The target was a PIN domain-containing protein from Cyanophyceae. Its site was a mostly helical surface where hydrophobic side chains lay among polar and charged ones.

Target sequence: MNSQLFIDTWGWLTLYDRRETSHQEAVDCYQNIISKQGFIYTTDYVLNETFTLLFKRLNVYQAKKAMELLLKSFENEHFKLIWMTPERFTATQNLRLKYLDKPLISFTDLSSMAVMKELKISLILTGDDHFNQVGMGFIKVP

Starting antibody Fv: VH: QITLKESGPTLVKPTQTLTLTCTFSGFSTNNFDISLSWIRQPPGKALEWLASIFYLNFKSYNPSLKSRLTVTKDTSKNQVVLTMTNMDPVDTATYYCARADGDYFDYWGQGTLVTVSS VL: DIQMTQSPSSLSTSVGDRVTITCRASQDIDKLLAWYQQKPGKAPKLLIYDTSSLQSGVASRFSGSGSGTDFTFTISSLQPEDVATYFCQQQDDFRFTFGQGTKLEIK

Co-folded model of the target and the binder:
Amino acid sequence: MNSQLFIDTWGWLTLYDRRETSHQEAVDCYQNIISKQGFIYTTDYVLNETFTLLFKRLNVYQAKKAMELLLKSFENEHFKLIWMTPERFTATQNLRLKYLDKPLISFTDLSSMAVMKELKISLILTGDDHFNQVGMGFIKVP
Amino acid sequence: QITLKESGPTLVKPTQTLTLTCTFSGFSTNNFDISLSWIRQPPGKALEWLASIFYLNFKSYNPSLKSRLTVTKDTSKNQVVLTMTNMDPVDTATYYCARADGDYFDYWGQGTLVTVSS
Amino acid sequence: DIQMTQSPSSLSTSVGDRVTITCRASQDIDKLLAWYQQKPGKAPKLLIYDTSSLQSGVASRFSGSGSGTDFTFTISSLQPEDVATYFCQQQDDFRFTFGQGTKLEIK
């Protein structure tokens, strides 16, 4: 079984902005998976947030290049872009209702949790402690 | 100071596989703007781009040669390796390793002449 | 793929003369073009990037202009050390192409 890593918005931004404190740690996590012929997962919801923030944080030429490079990576079969379907949206709604005691978990994070559960992905490149806190077997890296 | 240096065999027989190593120093590849490329030049002729390795290990190949080319990177050794299969006398050229910052090659190795002959 | 066509293929002129070399792209490449100088037995040296921006350490007699598909490289006053072959280059979709080169000689 090849290694699997989900990358959320924080993960992509940290990989594509070397000014981030955790930049090197994020790169090391990513490279560990790739060196083992593993698979990288993300969602269209995550990419929506990621591209919005890239153009806010980087100059326009750098943001354009980062977006183009990221999109090009999904031509590799080891990179999986997961599209939110009506079924996945419903699963996300169910998680929202399950975690009414955690109203600060974003709908995007819940959608990532729903996808990770469906695909049995435990590792996530994120800075968000909510993934550890929900008790669904997720492992936050770094 | 930024340097790149090509190494490998200078004489190869037809049908053999060429392996060239580029050893670089003075910069990091942990920047999405930085990429490394192999470019060749037959004697007296134009430059021909062969392959590049971009940030996070994305690779791009000259479409006319793609089936013969493999590029890999070893970050622990600061090396990029080109493999080119089924060499032919028309592949006789100087092979360069070059760094691009964005879209343009700002640093080049000195090049290594590879002669393909029976 | 985008093809880059240079003209002339060779040029012979005198020290102090103005030199003009053109490069044509088969498709619109905006201003995303570079010029390189290559002396015999040496690797290419980047002179100009983004059509008109001078690389650090490059003499001000070198300049570039153009946009879209038609680009011009100029040496305002040819010096003996400028004898070389000059190439244009572009990148599109993570693929690089070079012009075939213009050999510049002094007569």
């Amino acid at each position: 079984m090849n290694s699997q890593l989900f990358i959320d918005t924080w993960g992509w931004l940290t990989l594509y902005d070397r000014r981030e404190t955790s930049h090197q740690e994020a790169v090391d996590c990513y490279q560990n998976i790739i060196s083992k012929q593993g698979f990288i997962y993300t969602t269209d919801y995550v990419l929506n947030e990621t591209f919005t923030l890239l153009f806010k944080r980087l100059n326009v030429y750098q943001a354009k290049k980062a977006m183009e490079l990221l999109l090009k990576s999904f031509e590799n079969e080891h990179f999986k872009l997961i599209w939110m379907t009506p079924e996945r949206f419903t699963a996300t709604q169910n998680l929202r209702l399950k975690y009414l005691d955690k109203p600060l978990i974003s709908f995007t994070d819940l959608s990532s949790m729903a996808v990770m559960k469906e695909l049995k992905i435990s590792l996530i490149l994120t800075g968000d402690d909510h993934f550890n806190q929900v008790g669904m077997g997720f492992i936050k890296v770094p | 100071q930024i340097t790149l240096k090509e190494s490998g065999p200078t004489l190869v027989k037809p049908t053999q596989t060429l392996t060239l190593t580029c050893t670089f120093s003075g910069f990091s590849t942990n920047n999405f703007d930085i990429s490394l490329s192999w470019i060749r030049q037959p004697p007296g002729k134009a430059l021909e781009w062969l392959a590049s390795i971009f940030y996070l290990n994305f690779k791009s190949y000259n479409p006319s040669l793609k089936s013969r080319l493999t590029v890999t990177k070893d970050t622990s050794k600061n090396q990029v390796v080109l493999t080119m299969t089924n060499m032919d006398p028309v592949d006789t050229a100087t092979y360069y390793c070059a760094r691009a910052d964005g879209d343009y090659f700002d640093y080049w190795g000195q090049g290594t002449l590879v002669t393909v002959s029976s | 793929d985008i093809q880059m066509t240079q003209s002339p293929s060779s040029l012979s002129t005198s020290v102090g003369d103005r030199v003009t070399i053109t490069c044509r792209a088969s498709q619109d490449i905006d201003k995303l073009l570079a010029w390189y100088q290559q002396k015999p037995g040496k690797a290419p040296k980047l002179l100009i990037y983004d059509t008109s921006s001078l690389q650090s350490g490059v003499a001000s007699r070198f300049s570039g202009s153009g946009s879209g598909t038609d680009f011009t490289f100029t040496i305002s006053s040819l010096q003996p050390e400028d004898v070389a072959t000059y190439f244009c280059q572009q990148q599109d979709d993570f693929r690089f192409t070079f012009g075939q080169g213009t050999k510049l000689e002094i007569k």

Binder residues are marked HC (heavy chain) or LC (light chain), and unmarked residues belong to the target. Numbering is sequential along each chain. Each variant was compared with the template, meaning the best design up to that point. Every structure and binding outcome here was predicted by computation, and none was measured.

## Variant 1: HC N30D

HC Asn30, in CDR-H1, hydrogen-bonded to Gln24 and, through its backbone, to His23. Aspartate was predicted to be harmless, and the template stayed unchanged. The new residue kept both bonds and also touched Val27, probably because the two side chains are so alike in shape.

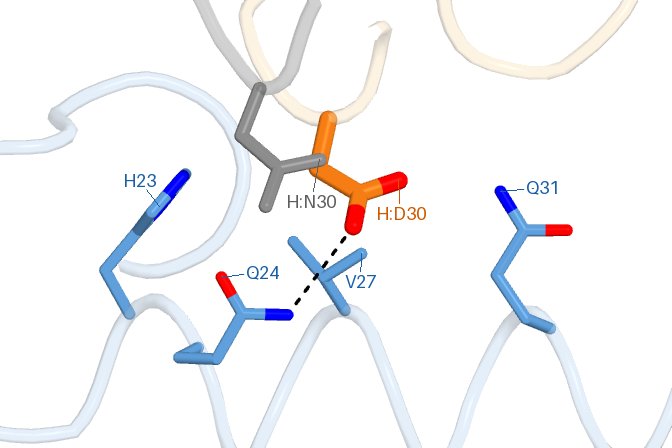
HC N30D with His23, Gln24, Val27 and Gln31, showing the old side chain in gray, the new in orange and target residues in blue. These views use one predicted model apiece and draw its polar contacts as dashes; the text follows the consensus of the predictions, so the two can differ.

## Variant 2: HC Y55Q

HC Tyr55, in CDR-H2, lay against Leu15, Tyr16 and Leu69 and hydrogen-bonded to the Leu15 backbone. Glutamine was predicted to be tolerated but was not kept. It only grazed Leu69, and the binder shifted. New contacts elsewhere, including HC Leu56 with Trp12, may have compensated for the missing ring.

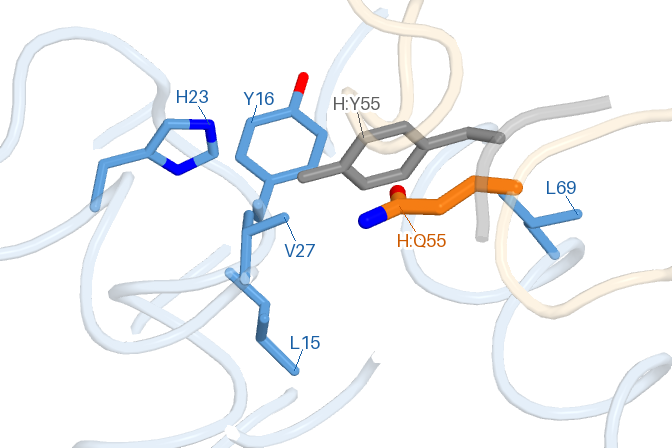
HC Y55Q with Leu15, Tyr16 and Leu69.

## Variant 3: HC F58V

HC Phe58, in CDR-H2, rested on Leu69 and Lys72. Valine brought a large predicted gain, and this variant became the template. The smaller side chain kept both contacts and added Ser73, suggesting that it fitted closely against a helix with little room for a ring.

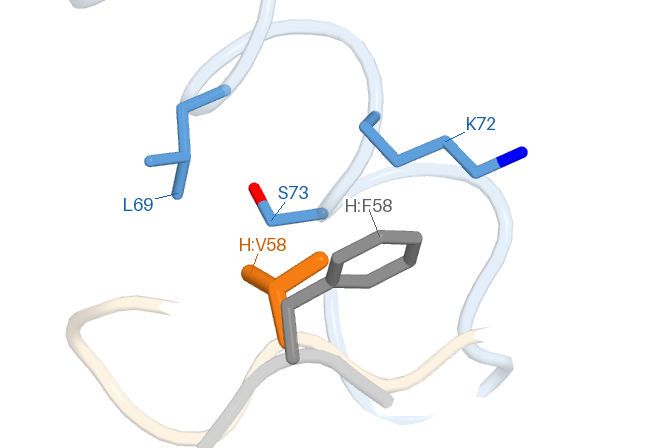
HC F58V with Leu69, Lys72 and Ser73.

## Variant 4: LC D93P

LC Asp93, in CDR-L3, formed a salt bridge with Lys72 but also sat near the like charge of Glu75. Proline was predicted to be neutral and was not adopted. It just brushed Lys65 and Glu68. Relief from repulsion may have offset the lost salt bridge.

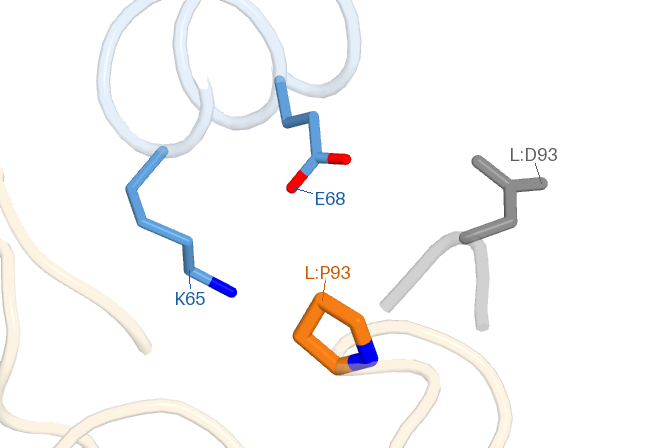
LC D93P with Lys65 and Glu68, the old binder superimposed on the new pose.

## Variant 5: HC V58L

HC Val58 contacted Leu69, Lys72 and Ser73. Leucine gave an equivalent predicted binder, so valine stayed. Leucine touched only Lys72, which suggests that valine's advantage over phenylalanine owed more to removing the ring than to reaching Ser73.

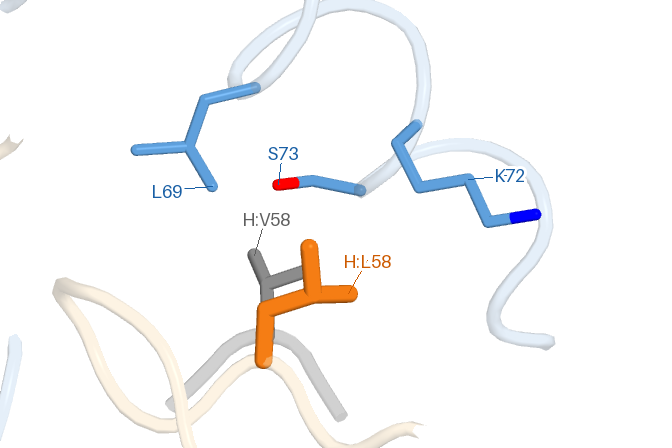
HC V58L beside Leu69, Lys72 and Ser73.

## Variant 6: HC V58E

Glutamate replaced the same valine against Leu69, Lys72 and Ser73. The mutation was predicted to be harmful and was dropped. All three contacts survived, but HC Tyr55 left Leu69, HC Leu56 left Leu15, and LC Asp93 lost its salt bridge. Partly burying a charge beside Leu69 was probably costly, even with a lysine nearby.

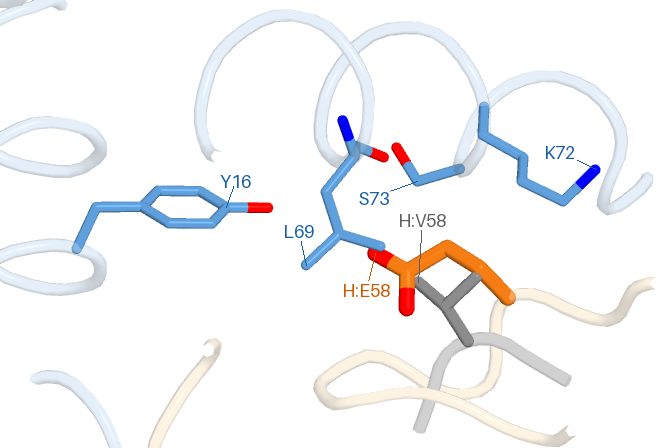
HC V58E with Tyr16, Leu69, Lys72 and Ser73.

## Variant 7: HC L56V

HC Leu56, in CDR-H2, nestled among Leu15, Tyr16 and Tyr30, with its backbone hydrogen-bonded to Tyr30. The valine variant was a poorer predicted binder and was set aside. Valine lost those contacts and met Leu69, Ser73 and Phe79 instead. It was likely too short to fill leucine's hydrophobic niche.

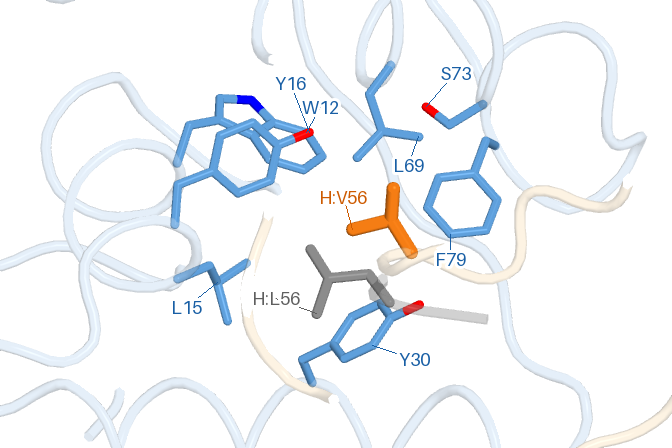
HC L56V with Leu15, Tyr16, Tyr30, Leu69, Ser73 and Phe79.

## Variant 8: LC F94Q

LC Phe94, in CDR-L3, lay across Glu68, Leu69 and Lys72. Glutamine was predicted to be tolerated, leaving the template as it was. It still touched Glu68 and Leu69 and made a hydrogen bond to Glu68, which may have made up for the lost aromatic packing.

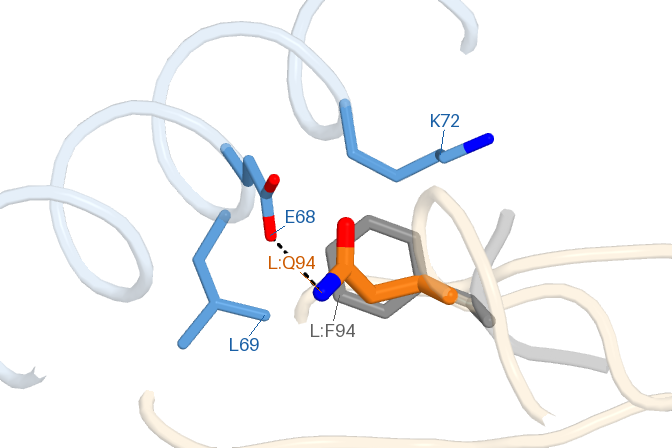
LC F94Q with Glu68, Leu69 and Lys72.

## Variant 9: HC N30D

This mutation recurred on the template carrying HC Val58, where HC Asn30 hydrogen-bonded to Gln24. It was predicted to be advantageous and was carried forward. Aspartate touched Val27 and bonded to Gln31. Elsewhere, HC Leu56 exchanged Leu15 for Phe79, LC Gln91 bonded to Lys65, and HC Phe32 lost Gln62 and Lys65. Since the mutation had been neutral earlier, the gain may have reflected this wider rearrangement more than the charge itself.

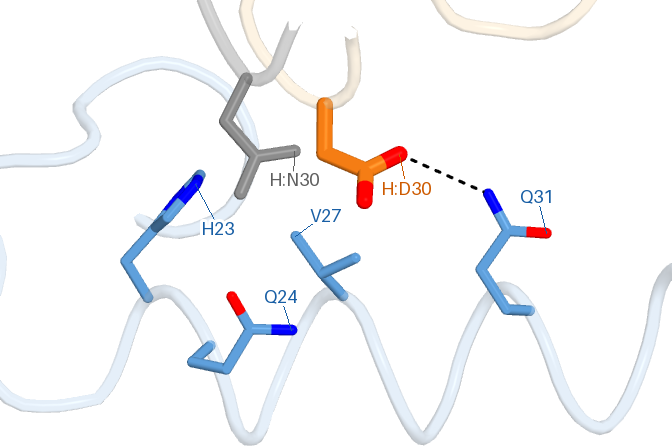
HC N30D beside His23, Gln24, Val27 and Gln31.

## Variant 10: HC L56R

HC Leu56 now sat against Tyr16, Tyr30, Ser73 and Phe79. Arginine caused a large predicted loss and was discarded. The complex could not be modelled reliably, so its contacts were unknown. A long, charged side chain plausibly did not suit this largely aromatic niche.

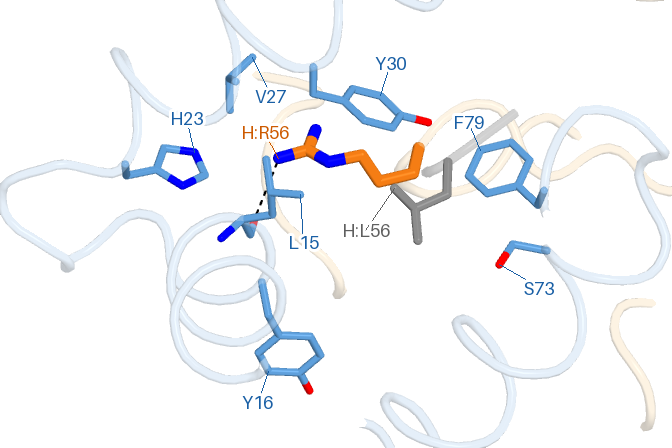
HC L56R with Tyr16, Tyr30, Ser73 and Phe79.

## Variant 11: HC F32I

HC Phe32, in CDR-H1, touched only Tyr16 in this template. Isoleucine made a better predicted binder, which became the new template. It settled against Lys65, Ala66 and Leu69, while HC Phe54 also reached Leu69. HC Asp30 traded Val27 and Gln31 for hydrogen bonds to Arg18 and His23. A compact aliphatic group probably fitted this helix better than a flat ring.

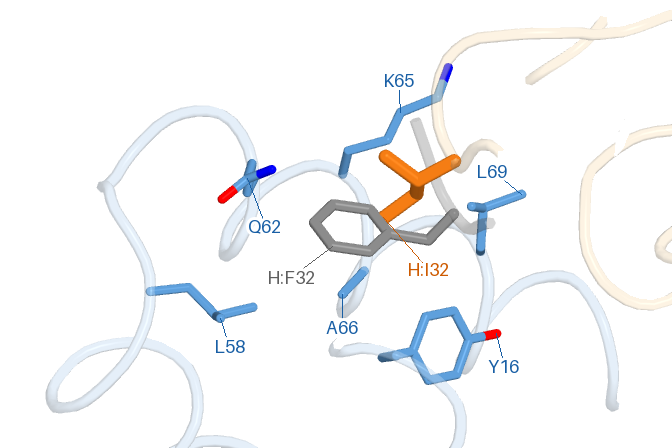
HC F32I with Tyr16, Lys65, Ala66 and Leu69.

## Variant 12: HC V58F

HC Val58, still on Leu69, Lys72 and Ser73, was changed back to phenylalanine. This was predicted to be damaging, so valine remained. The ring missed Ser73, HC Ile32 and HC Phe54 came off Leu69, and HC Leu56 lost its bond to Tyr30. The extra bulk seemed to displace its neighbours, at a cost that new contacts, including a salt bridge from HC Asp103 to Lys65, did not repay.

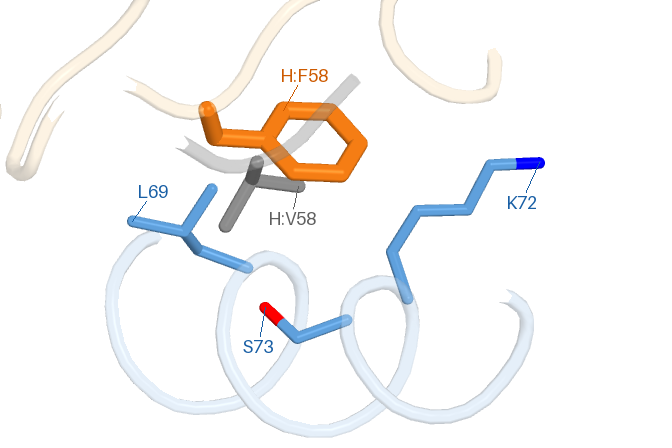
HC V58F with Leu69, Lys72 and Ser73.

## Variant 13: HC F54R

HC Phe54, in CDR-H2, leaned on Leu69. The arginine variant was a much poorer predicted binder and was not kept. Arginine touched Leu69 too, so the contacts did not explain the result. One possibility is the cost of stripping water from a charge beside a hydrophobic patch.

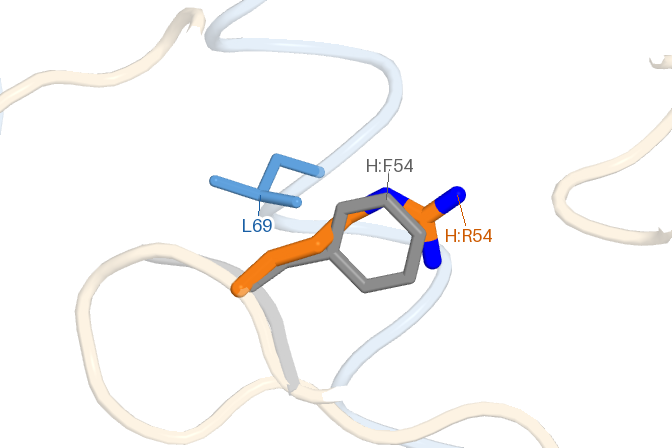
HC F54R with Leu69.

## Variant 14: HC V58T

Threonine took the place of HC Val58 against Leu69, Lys72 and Ser73. It was predicted to be harmless, and the template kept valine. Threonine contacted Leu69 and Lys72 and hydrogen-bonded to the Leu69 backbone. Its valine-like shape and a partner for its hydroxyl likely made the added polarity acceptable.

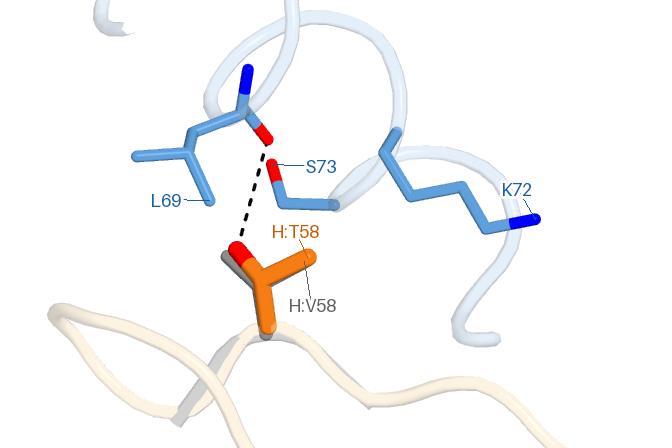
HC V58T beside Leu69, Lys72 and Ser73.

## Variant 15: HC D30N

HC Asp30 hydrogen-bonded to His23 and, through its backbone, to Arg18. Restoring asparagine brought neither a predicted gain nor a loss, and aspartate stayed. Only the Arg18 bond persisted, suggesting that the charge and the His23 bond mattered little in this template.

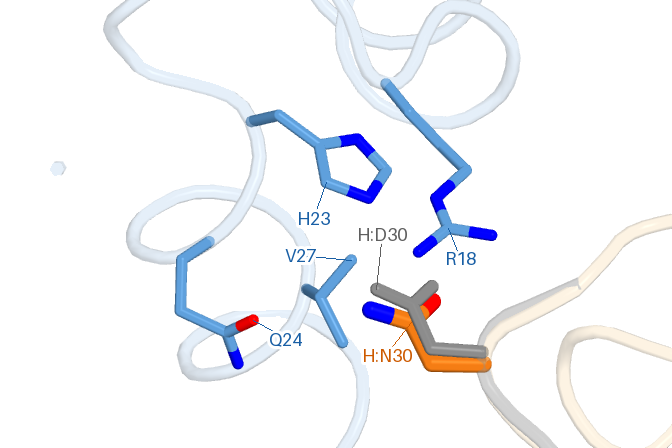
HC D30N with Arg18, His23, Gln24 and Val27.

## Variant 16: HC N57Q

HC Asn57, in CDR-H2, rested against Ile34. The longer glutamine was predicted to be tolerated but was not adopted. It made only glancing contact with Gln31 and Ile34, so close packing here probably contributed little.

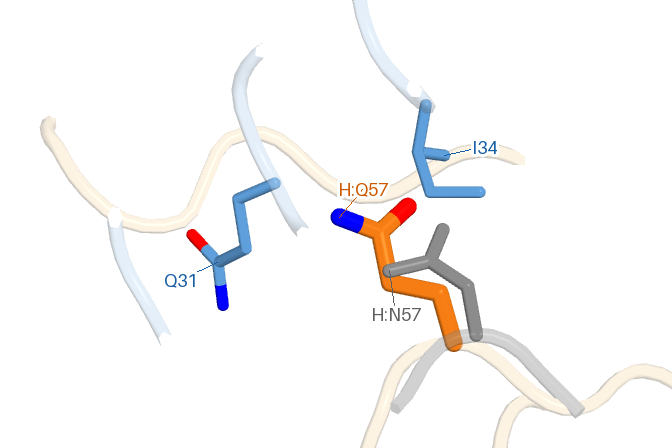
HC N57Q with Gln31 and Ile34.

## The resulting design

The best design overall carried HC N30D, HC F32I and HC F58V, and was a far better predicted binder than the starting Fv. Its interface was modelled with confidence.

Final sequence: VH: QITLKESGPTLVKPTQTLTLTCTFSGFSTDNIDISLSWIRQPPGKALEWLASIFYLNVKSYNPSLKSRLTVTKDTSKNQVVLTMTNMDPVDTATYYCARADGDYFDYWGQGTLVTVSS VL: DIQMTQSPSSLSTSVGDRVTITCRASQDIDKLLAWYQQKPGKAPKLLIYDTSSLQSGVASRFSGSGSGTDFTFTISSLQPEDVATYFCQQQDDFRFTFGQGTKLEIK

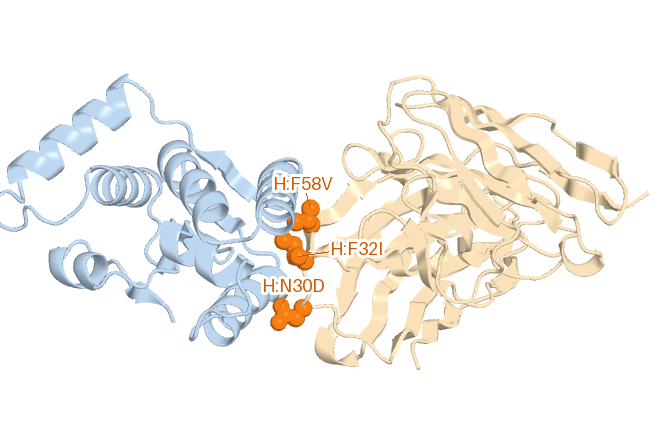
The final complex, with the target in pale blue, the binder in pale orange and side chains that differ from the start as orange spheres.

## What the predictions favored

The predictions favored uncharged packing by CDR-H2 and CDR-H1 on two target patches, one around Leu69 and one formed by Leu15, Tyr16 and Tyr30. At the first, HC position 58 suited a modest, uncharged side chain, with valine, leucine and threonine about equal. Isoleucine was preferred to phenylalanine at HC position 32, and phenylalanine strongly to arginine at HC position 54. At the second patch, HC position 56 appeared to need both the reach and the hydrophobicity of leucine.

Other positions were more forgiving. HC position 30 accepted asparagine or aspartate, with aspartate ahead in only one template. HC Tyr55, HC Asn57, LC Asp93 and LC Phe94 each tolerated the one replacement tried.

The changes to avoid, by these predictions, were arginine at HC positions 54 and 56, shortening HC Leu56 to valine, and glutamate or phenylalanine at HC position 58.